The starting design is a 122-residue nanobody, modelled with its CDR3 running along a strand of the target and reaching a nearby helix, while CDR1 rests against the sheet and an adjoining loop. The target is the type IV pilus assembly protein PilZ from Rhodocyclales, or possibly one domain of it.

Target sequence: MRLQTEEDDDVGTDGADQEGTAAEPRAAKGFSFDDMRLGVGDRLQVECPVATGGHRSFVRVVGYMQDTSLIVTTPTAGGKRIGLVEGDLLVVRVFSRQSAFAFRAHVLRVCRLPFEYLHLSFPTLIQGSIIRKATRVRTQLPADTGPEAAGAETVPGVLLNMSATGVLLHTKTALGDKGAAVVLRFTLKLHDVDNELTVVAEIRNVEQAIDADGIEYYYGLDFRDNVPRTRMLIRSFVYQTIIEQPRHVI

Starting nanobody: QVQLVESGGGMVQPGGSLRLSCAASGFTFSIFAMSWVRRAPGKGPEWVSTIGSNGGRTYYADSVKGRFTISRDNAKNTLYLQMNSLKPEDTALYYCARVVIITGDKYEYDYWGQGTQVTVSS

In silico complex, binder last:
Amino acid sequence: MRLQTEEDDDVGTDGADQEGTAAEPRAAKGFSFDDMRLGVGDRLQVECPVATGGHRSFVRVVGYMQDTSLIVTTPTAGGKRIGLVEGDLLVVRVFSRQSAFAFRAHVLRVCRLPFEYLHLSFPTLIQGSIIRKATRVRTQLPADTGPEAAGAETVPGVLLNMSATGVLLHTKTALGDKGAAVVLRFTLKLHDVDNELTVVAEIRNVEQAIDADGIEYYYGLDFRDNVPRTRMLIRSFVYQTIIEQPRHVI
Amino acid sequence: QVQLVESGGGMVQPGGSLRLSCAASGFTFSIFAMSWVRRAPGKGPEWVSTIGSNGGRTYYADSVKGRFTISRDNAKNTLYLQMNSLKPEDTALYYCARVVIITGDKYEYDYWGQGTQVTVSS
């Protein structure tokens, strides 16, 4: 799956260099069709209606006529055409290097000759999200963690959110203060393939909460591991989550 | 400052045994899976064995199954390879390597030791 993103929706700034106020969701900005920069041969993901099996398939852009139709190849599952009919509603997802877009479209026409393709309604309500390296997704990933020191023991923790550059780690054991290095081992599932990663990170902030059973620690961590494949796997997981579980985007 | 130092290599006759050690320092040994990898003369690196971070899971190349045993002592920050029933084809430079990614049966490493030579000949 190819992932692409667009620029920050803030005028004149990259959102990565601003400390925004907490909790205000950056709700989908209204995007134009041209913002998606679609061209012939580009891949789109379509989610077909439940009545047809609810398949998520990739199709290719054949062309479009502004305000009339978007033309795509007919989606398949297992090498077979999905039985779409006129009026069926599809969810279409578009991924760029820095943006993800989604819109609803209904099938205007099912065409079989000279090849299988569809006319889809031309999108007018396009939702988008900027995929930056700082974009965070909610997680509930078990982890083993501990101070980065010879002889240190590891303890369990949970990763509560993740970005390309860091995680929020919850533990019941103190790991250190701001600036200290910690180690993490956790598993990322990418399209049914488990990838176990062991990385080093630095504590950027610590929050404590007290409950009946003791102190709970929340560590904001920045990854320090520069292994290229580790970075690629983390980014892939964040992008997969943005695409497939957009409710988990923070 | 990650250091991995192998020892215990030497010359043995076919059918003999050796125990390799790898002393680890400068990092939290107990969180990392570890591998032994060997390089025979004129050949590329060959994976030998991997052990999980807590020692509970072990994996072996088919060529060494039943003859080699990987183990670790996290209190001593030491990885071991017990090699029994040694054959001339086991002749190689044996490296200790720190695992950072496990995907199925594939391992990726970020640090290696300098290696210890094992020579099996009469």

All structures and binding effects here are inferred by computation, not observed in experiments. Numbering is sequential along each chain and follows no antibody scheme.

In CDR3, V100 and I102 pair backbone to backbone with the target's T198 and E196. Between them, I101 nestles against target L197, R229 and L233, and nanobody E108 forms a salt bridge with that same arginine. I31 in CDR1 lies on the sheet, and S53 in CDR2 hydrogen-bonds to target R185.

The first design, T28R+T103N, is predicted to bind worse than the start. In CDR1, R28 keeps threonine's hydrogen bonds to the backbone of target P147 and A149 and adds others to E148 and A152. In CDR3, N103 bonds to target N195 as T103 did. These contacts don't explain the loss, and the start remains the running best.

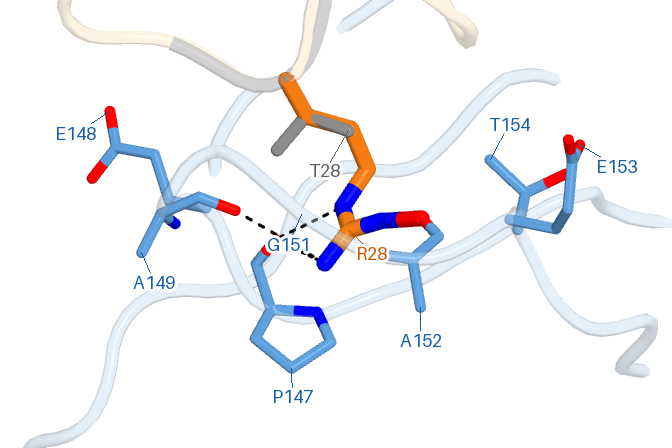
T28R near target P147, E148, A149 and A152, with the old side chain overlaid in gray, the new one in orange and target residues in blue. Each close-up shows one of several predicted models, with close polar atoms joined by dashes; only those that persist from model to model count as bonds in the text.

T103R has a strongly negative predicted effect. Threonine sits against target N195 and hydrogen-bonds to it, whereas the variant cannot be placed reliably. A long, positive side chain may fit poorly this close to target R229.

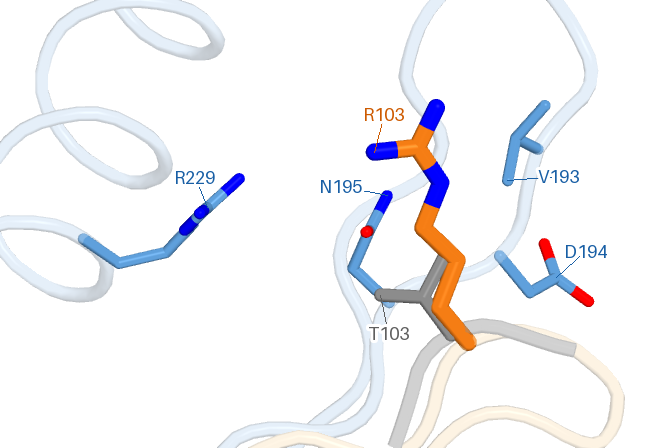
T103R with target V193, D194, N195 and R229.

With V100Q, the nanobody is predicted to bind worse. The backbone bond to target T198 survives and glutamine adds hydrogen bonds to target N226 and T230, but the binder shifts. Those bonds may not repay the cost of accommodating a longer side chain.

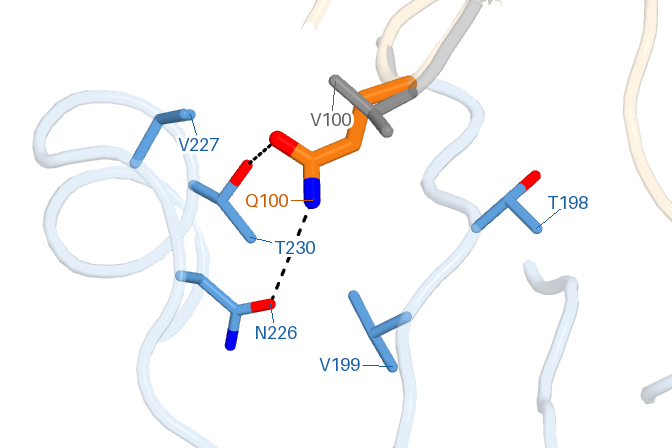
V100Q among target T198, N226, V227 and T230.

I101F is predicted to bind far worse, and no dependable binding mode emerges. The spot that isoleucine fills between target L197, R229 and L233 probably selects for shape as well as hydrophobicity, leaving little room for a rigid ring.

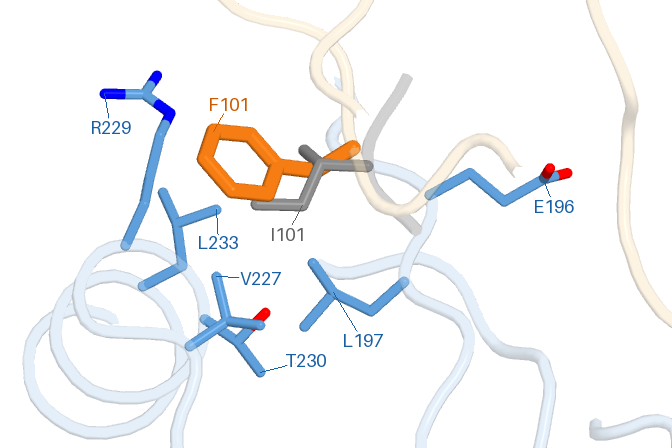
I101F overlaid on the earlier pose, beside target L197, R229 and L233.

For T28I+T103N, the predicted effect is strongly negative, with the complex too uncertain to read. Isoleucine lacks the hydroxyl that T28 offers the backbone of target P147 and A149. Since T103N also appears in the less damaging T28R pair, the comparison suggests that position 28 does better with a hydrogen-bond donor.

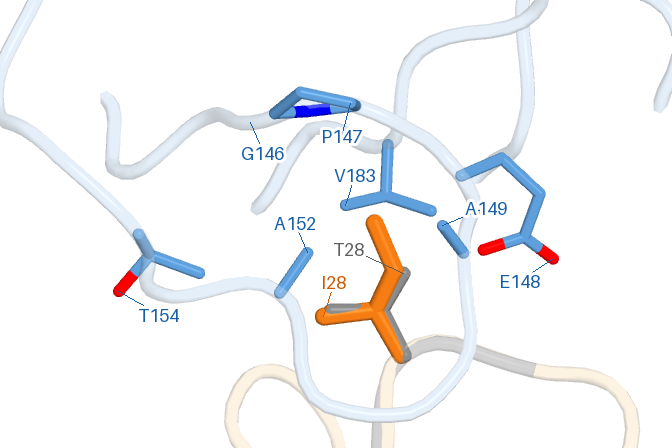
T28I overlaid on the earlier pose, near target P147, A149 and A152.

T28N+G104Y is predicted to bind better. N28 hydrogen-bonds to the backbone of target P147 and A152, giving up A149, and both rests against target E148 and pairs with its backbone. In CDR3, Y104 only grazes target D194, as glycine did. The binder shifts, and its I31 gains contact with target T145. Neither substitution can be credited alone, and both are carried into the new running best.

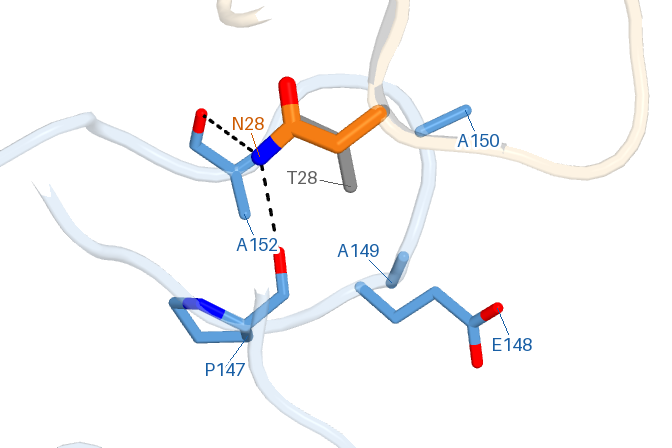
T28N beside target P147, E148 and A152, with the old binder overlaid on the new pose.

Adding Y107F has a positive predicted effect, so it joins the running best. Neither tyrosine nor phenylalanine holds a lasting contact with the target from this CDR3 position. The pose moves when the hydroxyl goes, so the benefit may come through loop shape, but no direct contact accounts for it.

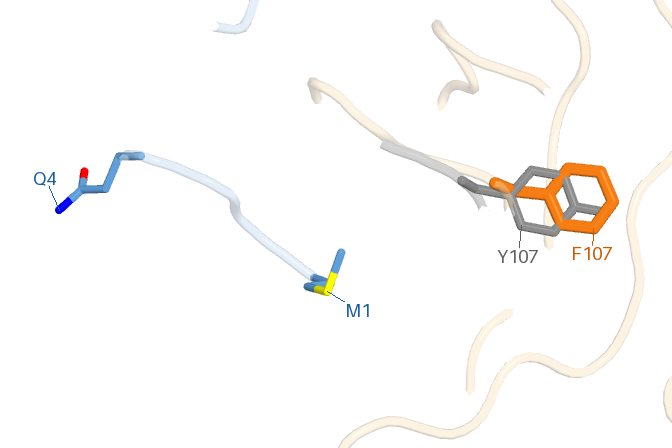
Y107F with target M1 and Q4.

The F27T+I101N design is predicted to bind much worse and has no trustworthy placement. F27 in CDR1 only skims target E148, A149 and A150, while I101 occupies the largely hydrophobic patch around target L197 and L233. A polar amide there is a plausible cause, though losing the ring at 27 could also unsettle CDR1.

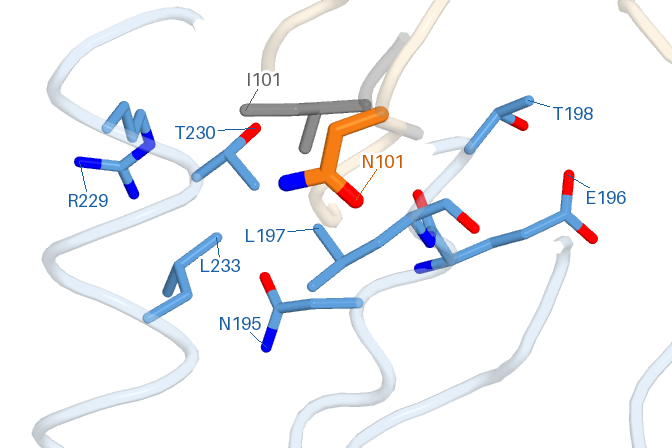
I101N overlaid on the earlier pose, among target L197, R229 and L233.

A33P is predicted to bind better and is kept in the running best. Alanine has no consistent target contact, whereas proline lightly touches target R185, E196 and T198. It may fill a little space or stiffen the end of CDR1 in a useful conformation.

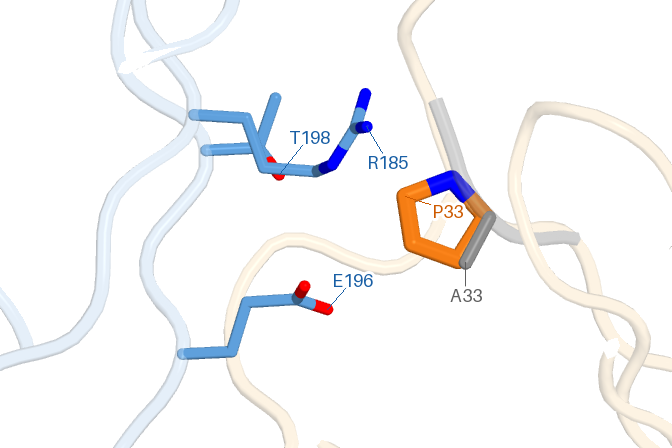
A33P near target R185, E196 and T198.

The predicted effect of E108Y is strongly negative. Glutamate lies against target R229 and pairs with its charge, which neutral tyrosine cannot do. The variant finds no convincing pose, consistent with the salt bridge being an important anchor.

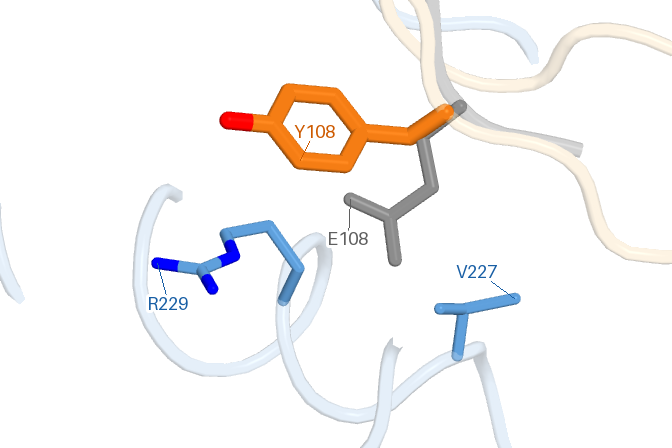
E108Y beside target V227 and R229.

V100L is predicted to bind far worse. Like valine in the running best, leucine bonds to the backbone of target T198 and leans on target V227, and nanobody S53 even gains packing against target R185. The contacts leave the drop unexplained. Taken with V100Q, it suggests that longer side chains fit poorly here, whether polar or hydrophobic.

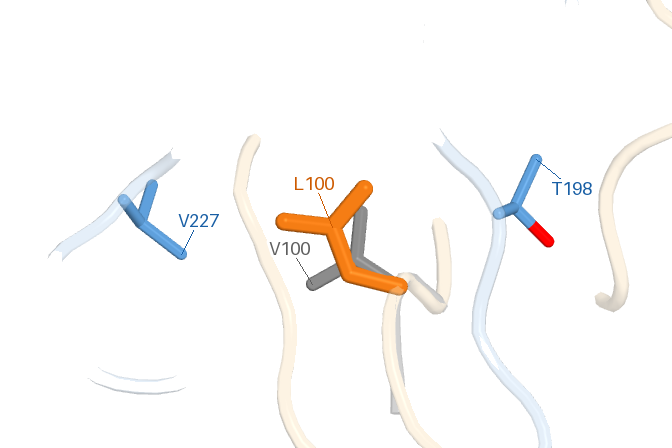
V100L with target T198 and V227, the old binder overlaid on the new pose.

D110A has a negative predicted effect. Both aspartate and alanine make only glancing contact with target V227, so the interface offers little explanation. Aspartate might support the base of CDR3 or suit the positive charge of target R229.

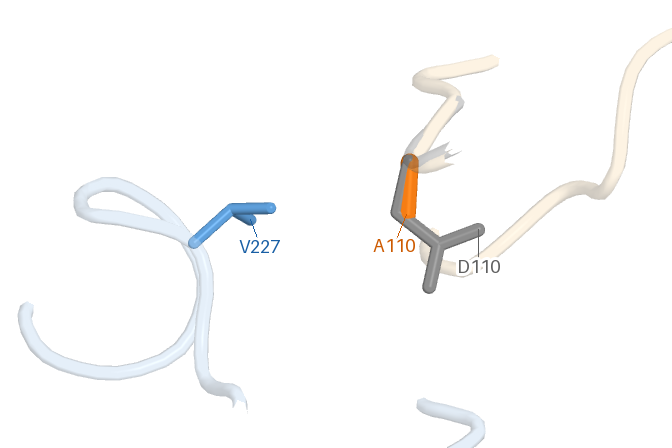
D110A next to target V227.

At the same position, D110Y is predicted to bind much worse, and the light touch on target V227 gives way to an uncertain placement. Both replacements remove the carboxylate, and tyrosine's bulk may add a further penalty.

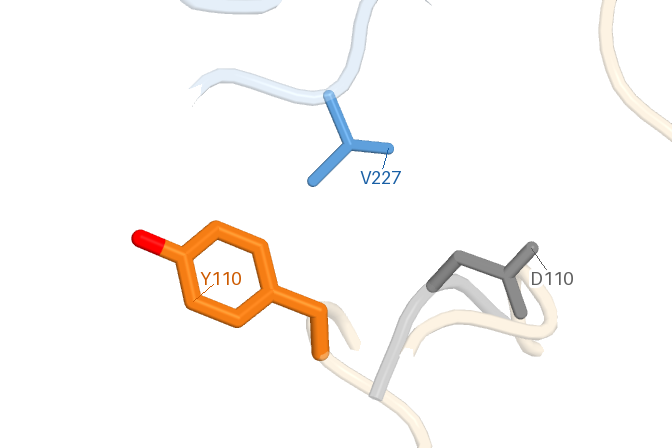
D110Y next to target V227.

F27Y leaves predicted binding essentially unchanged, and the running best keeps F27. Either ring just brushes target E148, A149 and A150, so the added hydroxyl appears to be tolerated without contributing much.

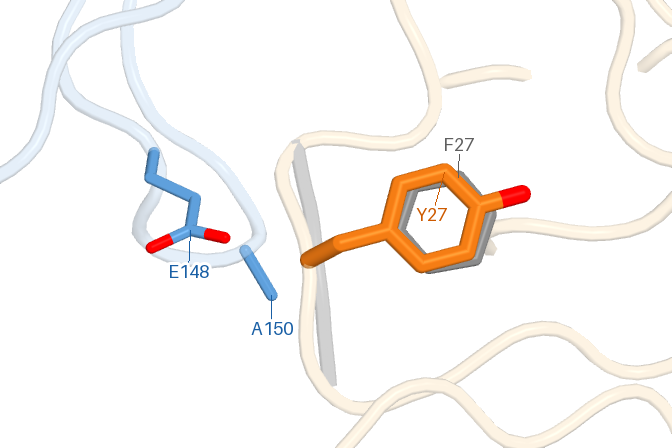
F27Y near target E148 and A150.

For I31D+Y104N, the predicted effect is strongly negative, and the nanobody cannot be positioned with confidence. In the running best, I31 covers target D144, T145, T154 and V183, while Y104 by now lies against target V193 and hydrogen-bonds to the backbone of target D192. Aspartate would put a negative charge near D144, and asparagine would lack tyrosine's ring and reach. Either or both could be responsible.

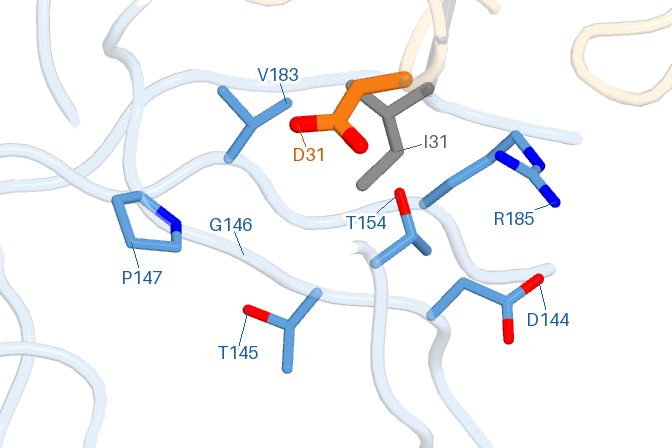
I31D overlaid on the earlier pose, among target D144, T145, T154, V183 and R185.

The best design overall is T28N+A33P+G104Y+Y107F, which has a confidently modelled interface and is predicted to bind far better than the start.

Its sequence: QVQLVESGGGMVQPGGSLRLSCAASGFNFSIFPMSWVRRAPGKGPEWVSTIGSNGGRTYYADSVKGRFTISRDNAKNTLYLQMNSLKPEDTALYYCARVVIITYDKFEYDYWGQGTQVTVSS

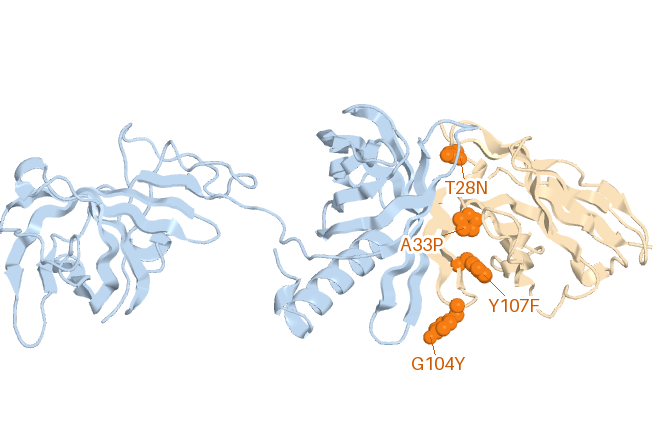
The whole final complex, with the target in pale blue, the nanobody in pale orange and side chains that differ from the start as orange spheres.

For this target, the predictions favor a CDR3 that pairs its backbone with target E196 and T198 through I102 and V100. They prefer compact valine at 100, isoleucine at 101 against target L197 and L233, small polar threonine at 103 by target N195, and glutamate at 108 facing target R229. Aspartate at 110 and phenylalanine at 107 are favored despite little or no direct contact. Tyrosine at 104 reaches target D192 and V193, though its predicted gain comes only in combination with N28.

In CDR1, the predictions favor a hydrogen-bonding side chain at 28 for the target's loop backbone, hydrophobic I31 and F32 over the sheet, and proline at 33, with phenylalanine or tyrosine acceptable at 27. They disfavor longer or bulkier side chains at 100, 101 and 103, and loss of the acids at 108 and 110. On the weaker evidence of paired substitutions, they also argue against a hydrophobic residue at 28, an acid at 31 and a polar residue at 101.